# Nanobody substitutions at the FliW interface

A tryptophan on a β-strand is the landmark of this site on the flagellar assembly factor FliW from Nitrospinota. Neighbouring strands and loops complete the surface, which was the target for a 120-residue nanobody. All structures and binding effects described here were computed, not measured.

Target sequence (possibly one domain of the protein): MRVDTSRFGTLEISEKEIIRFPEGLYGFEKETEFTLLPFNPNVESPMEWMQSLKSSHLAFVITDPFLYLPDYKLKLSEEDKKIVELSSEDHFLTRAIVTIPENYAEMTANLIAPLIINKEKAIAKQFVLTNMDYDTRHYLLPEEMRNAPASVH

Starting nanobody: QVQLQESGGGLVQAGGSLRLSCAASGSTSSIYAMGWYRQAPGKEREFVAGIDNDGSTAYADSVKGRFTISRDNDTVYLQMNSLKPEDTAVYYCAATSNRGATGIGEADYWGQGTQVTVSS

Numbering is sequential along each chain, with no antibody scheme applied. At the start, the binder's CDR3 lay against target residues 59–61 and 99–102, with its Thr102 packed on target Trp49. Each step modified the current lead, the best design up to that point, and was compared with it.

## 1. Ser56→Val/Ala58→Ser

In the binder's CDR2, Ser56 had no stable target contact and Ala58 rested on target His57. With both substitutions the modelled interaction got stronger, and this design became the current lead.

Val56 grazed target Ser6 and Arg7, Ser58 stayed on His57, and binder Glu106 gained contact with target Phe28. This step alone could not apportion the credit.

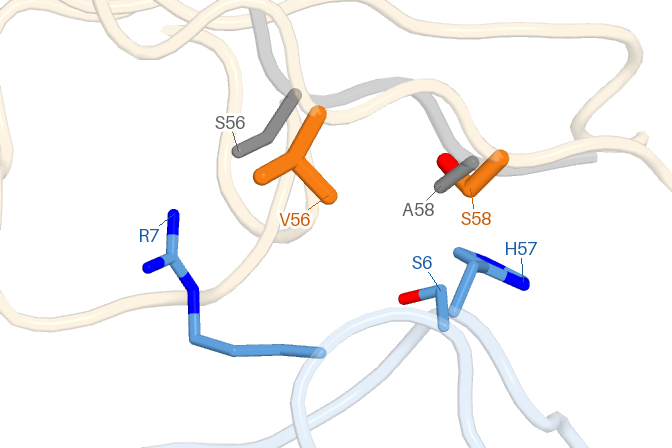
Ser56→Val/Ala58→Ser beside target Ser6, Arg7 and His57, with old side chains gray, new ones orange and target residues blue. In every panel, a dashed line is a polar contact in that particular model; a bond that most other predictions lack is treated as absent in the text.

## 2. Ser58→Ala

Binder Ser58, packed on target His57, was returned to alanine. The reversal was predicted to be harmless, and the current lead kept serine.

Ala58 also packed on His57, although binder Glu106 left target Phe28. The hydroxyl seemed dispensable, which pointed to Val56 as the source of the earlier gain.

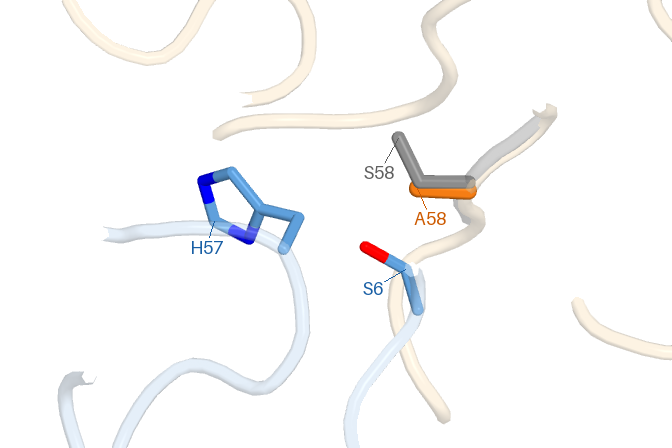
Ser58→Ala with target Ser6 and His57.

## 3. Arg99→Met

Arg99 in CDR3 lay along target Ile100, Pro101 and Glu102, with a backbone hydrogen bond to Ile100. The methionine variant was expected to be a much weaker binder.

No reliable pose emerged. Methionine is long and flexible but uncharged, so arginine's positive charge near target Glu102 may have mattered.

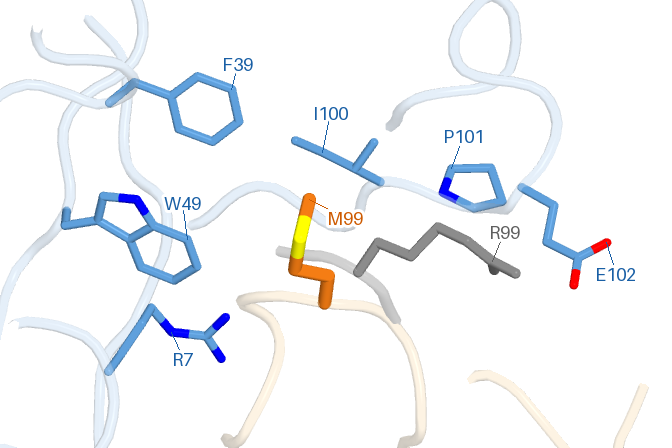
Arg99→Met with target residues including Ile100, Pro101 and Glu102.

## 4. Glu106→Gly

Glu106 in CDR3 rested against target Phe28 and Phe60. Removing its side chain strengthened the modelled interaction, and the substitution was carried forward.

Gly106 only brushed Phe28. Binder Gly103 gained a backbone hydrogen bond to target His57, while binder Thr102 lost its packing on target Ala59. A carboxylate probably suited the aromatic patch poorly, and glycine may also have let the loop settle.

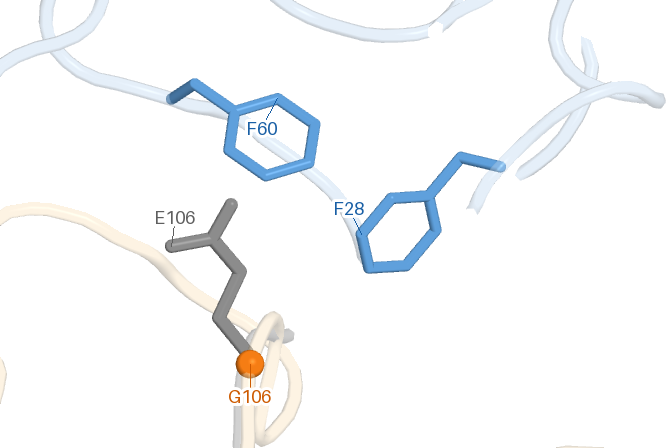
Glu106→Gly with target Phe28 and Phe60.

## 5. Asn98→Asp

Asn98 in CDR3 packed on target Thr99 and hydrogen-bonded to the backbone of target Ile100. Aspartate was predicted to be very harmful.

The complex could not be modelled with confidence. Aspartate has nearly the same shape but adds charge and cannot donate a side-chain hydrogen bond, which suggests that the amide was needed.

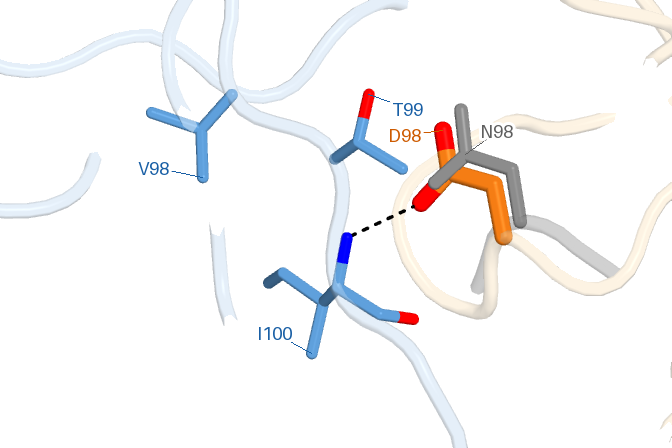
Asn98→Asp with target Val98, Thr99 and Ile100.

## 6. Gly100→Phe

Gly100 in CDR3 formed a backbone hydrogen bond with target Val61. With phenylalanine there, the modelled interaction got much weaker.

No dependable placement was found. Such a close approach of two backbones may have left no room for a ring.

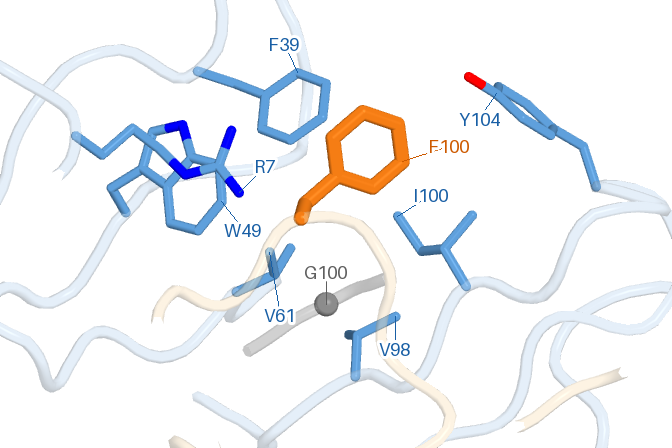
Gly100→Phe with target residues including Trp49, Val61, Val98 and Ile100.

## 7. Arg99→Pro

Proline replaced binder Arg99, which paired with the backbone of target Ile100 and packed along residues 100–102. A much weaker binder was expected.

The pose was uncertain. Like methionine, proline removed the charge. It also lacks a backbone NH and restricts the chain, which could have upset the pairing.

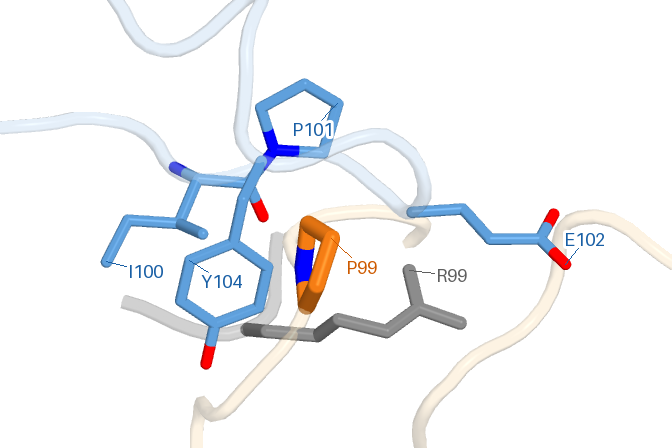
Arg99→Pro laid onto the earlier design's pose, with target Ile100, Pro101, Glu102 and Tyr104.

## 8. Ser58→Thr

Binder Ser58, against target His57, received an extra methyl group. This small addition was predicted to be very harmful.

Thr58 touched target Ser6 as well as His57, while binder Arg99 lost contact with target Pro101. Since alanine and serine both fitted, the branched side chain may have nudged the nanobody out of position.

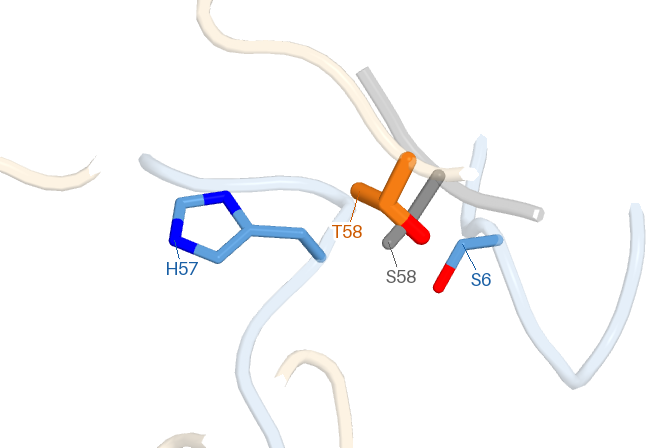
Ser58→Thr with target Ser6 and His57.

## 9. Gly100→Trp

Tryptophan took the place of binder Gly100, the backbone partner of target Val61. The modelled interaction weakened sharply.

As with phenylalanine, there was no credible pose, consistent with a shortage of space or a need for glycine's backbone freedom.

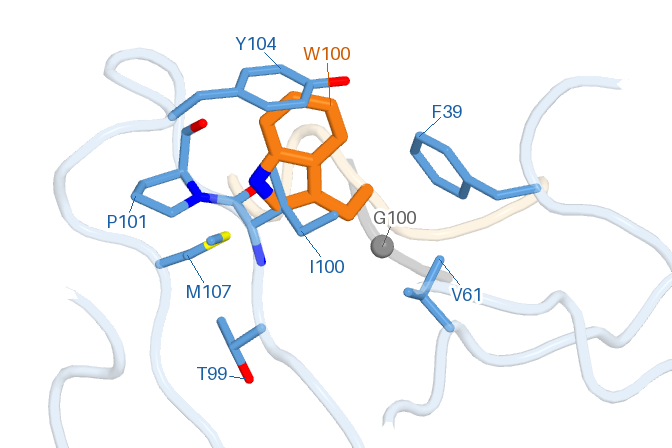
Gly100→Trp laid onto the earlier design's pose, with target residues including Phe39, Val61, Ile100 and Tyr104.

## 10. Ser30→His/Tyr32→Gln

In CDR1, Ser30 lightly touched target Glu102 and Tyr32 hydrogen-bonded to target Arg7. The double variant was expected to be a far weaker binder.

It could not be placed reliably. Losing the tyrosine's bond is a plausible cause, but neither substitution was tested alone.

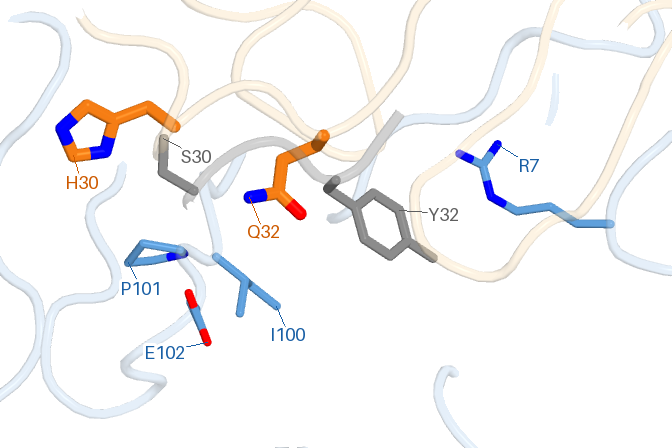
Ser30→His/Tyr32→Gln with target Arg7, Ile100, Pro101 and Glu102.

## 11. Thr28→Ile/Gly103→Phe

Thr28 in CDR1 had no lasting target contact, whereas Gly103 in CDR3 bonded to the backbone of target His57. Together the substitutions weakened the modelled interaction.

Ile28 still made no steady contact. Phe103 packed on target Ser6 and His57, but the backbone bond disappeared. That trade may have been unfavorable, though an effect of Ile28 could not be excluded.

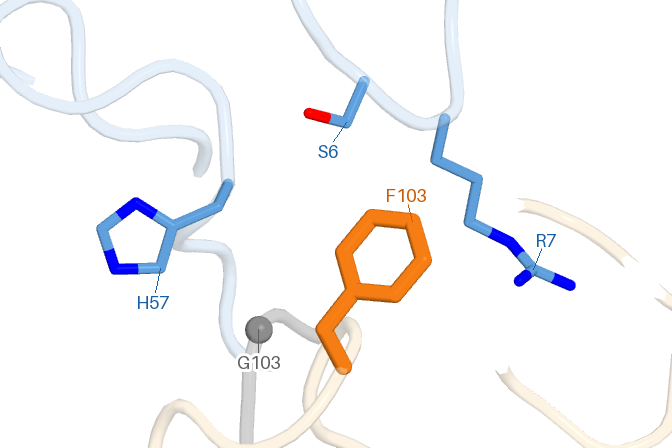
Gly103→Phe with target Ser6, Arg7 and His57.

## 12. Ser30→Leu

Binder Ser30, in glancing contact with target Glu102, became leucine. This was predicted to be harmful.

Leu30 found no stable partner. Binder Thr102 regained its packing on target Ala59, but binder Gly103 lost its bond to target His57. A small polar residue may suit this edge better, although the contacts did not explain the shift in CDR3.

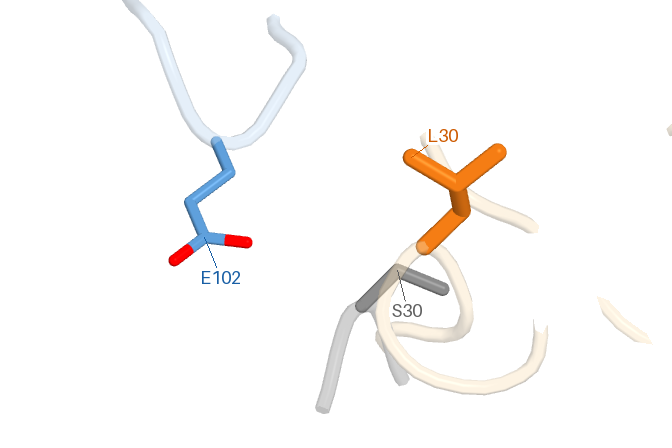
Ser30→Leu with target Glu102.

## 13. Asp108→Trp

Asp108 in CDR3 made only marginal contact with target Arg137. With tryptophan, the design was expected to be a much weaker binder.

No trustworthy pose remained. So light a contact hardly explains the loss, but the acid may have complemented the arginine or supported the shape of CDR3.

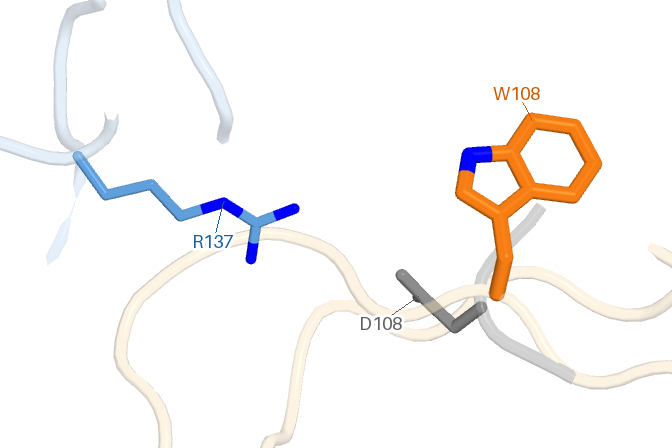
Asp108→Trp laid onto the earlier design's pose, with target Arg137.

## 14. Ser30→Lys/Gly103→Tyr

Binder Ser30 skimmed target Glu102, and binder Gly103 hydrogen-bonded to the backbone of target His57. Replacing both made the modelled interaction far weaker.

The binding mode was unresolved. Larger residues at both positions had appeared in earlier unfavorable variants, so either substitution could have contributed.

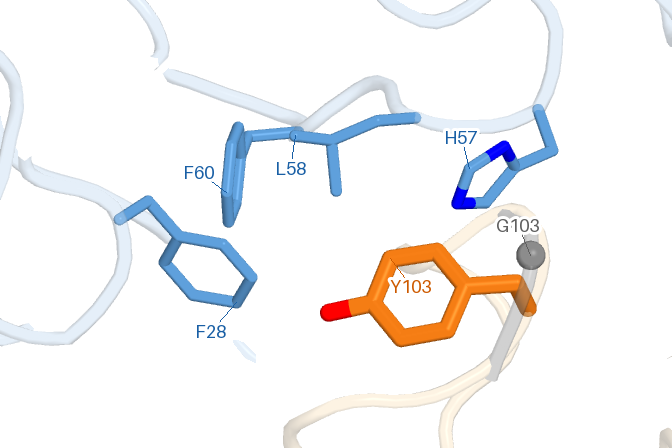
Gly103→Tyr with target Phe28, His57, Leu58 and Phe60.

## 15. Ala101→Trp

Ala101 in CDR3 just reached target Trp49, Ala59 and Phe60. Tryptophan was predicted to be strongly harmful.

The model gave no firm pose. The surroundings were hydrophobic, but the indole was probably too large for them.

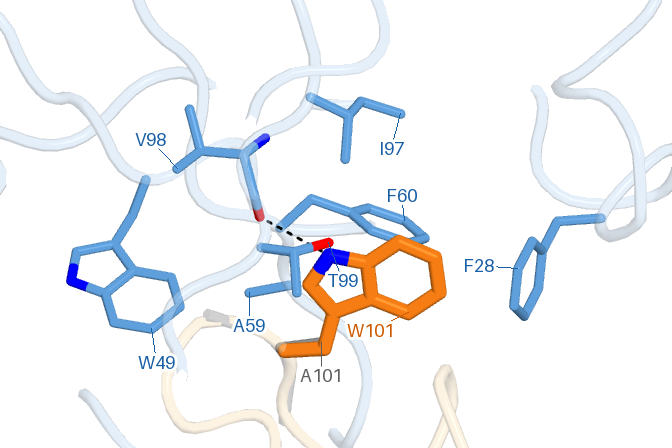
Ala101→Trp with target residues including Phe28, Trp49, Ala59 and Phe60.

## 16. Ala101→Val

Binder Ala101, loosely touching target Trp49, Ala59 and Phe60, was changed to valine. The variant was expected to be a stronger binder and became the current lead.

Val101 packed on Phe60. It apparently filled space that alanine left open, without tryptophan's bulk, and its branched shape also suits an extended backbone.

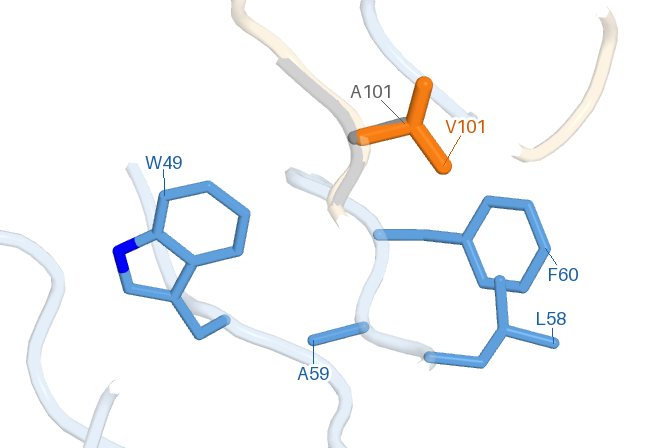
Ala101→Val with target Trp49, Leu58, Ala59 and Phe60.

## 17. Thr102→Val

Thr102 in CDR3 lay against target Arg7 and Trp49. Its side chain hydrogen-bonded to the backbone of target His57 and Ala59, and its own backbone paired with Ala59. Valine made the modelled interaction much weaker.

Val102 kept the backbone pairing and packed widely, reaching target Phe8, but the side-chain bonds were gone. Binder Asp54 also lost its salt bridge to target Arg7, and binder Val101 left target Phe60. The two residues are similar in shape, so the hydroxyl was probably what mattered.

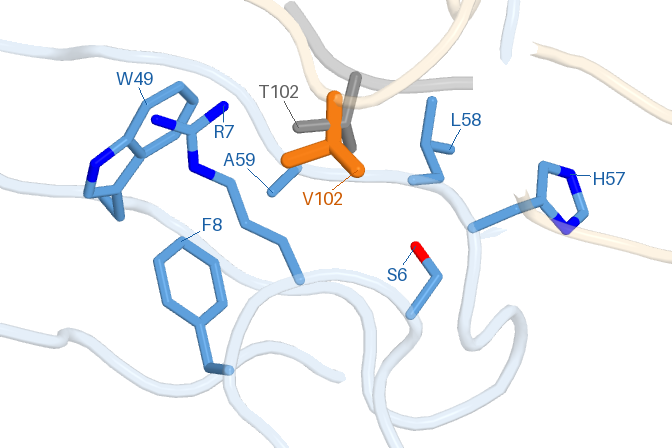
Thr102→Val with target residues including Arg7, Phe8, Trp49, His57 and Ala59.

## 18. Gly100→Tyr

Binder Gly100, hydrogen-bonded to the backbone of target Val61, became tyrosine. The substitution was predicted to be very harmful.

Again no convincing pose appeared. All the aromatics tried here behaved alike, suggesting that bulk was the problem, though small side chains went untested.

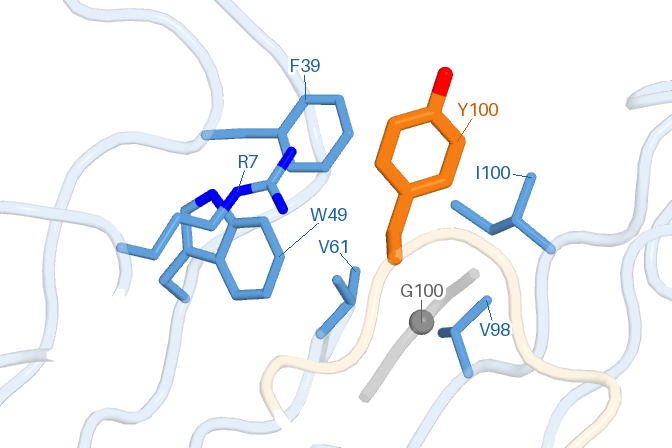
Gly100→Tyr with target residues including Trp49, Val61, Val98 and Ile100.

## The final design and what the predictions favor

The best design came from step 16 and carried Ser56→Val/Ala58→Ser/Ala101→Val/Glu106→Gly. It had a confidently modelled interface and was expected to be a much stronger binder than the starting nanobody.

Final sequence: QVQLQESGGGLVQAGGSLRLSCAASGSTSSIYAMGWYRQAPGKEREFVAGIDNDGVTSYADSVKGRFTISRDNDTVYLQMNSLKPEDTAVYYCAATSNRGVTGIGGADYWGQGTQVTVSS

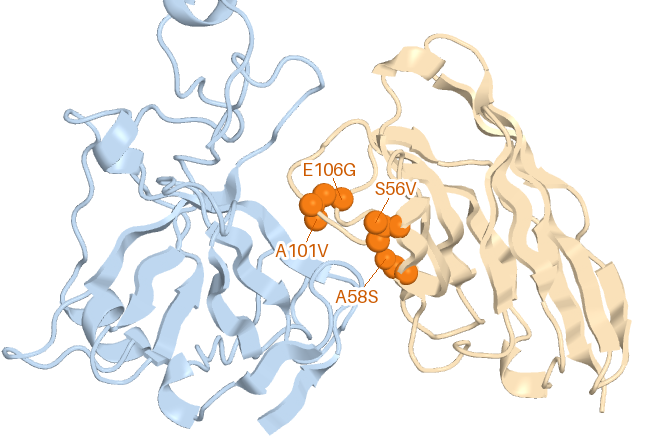
The final complex, with the target pale blue, the binder pale orange and side chains that differ from the start as orange spheres.

The predictions favor a CDR3 that hydrogen-bonds to the target's backbone at His57, Ala59, Val61 and Ile100. On the binder, that means an amide at 98, arginine at 99, glycine at 100, threonine's hydroxyl at 102 and probably glycine at 103. Facing the target's aromatic patch, they favor a modest hydrophobic residue at 101 and glycine over glutamate at 106.

Around that core, target Arg7 was held by a hydrogen bond from binder Tyr32 and salt bridges from binder Asp52 and Asp54, although the aspartates were never varied. Target His57 packed against binder framework residue Phe47 and position 58, where alanine or serine is preferred. The models also favor valine at binder position 56, serine at 30 and aspartate at 108.

They argue against aromatic bulk at binder positions 100, 101, 108 and probably 103, against branching at 58, and against near look-alikes that give up a hydrogen-bond donor at 98 or 102.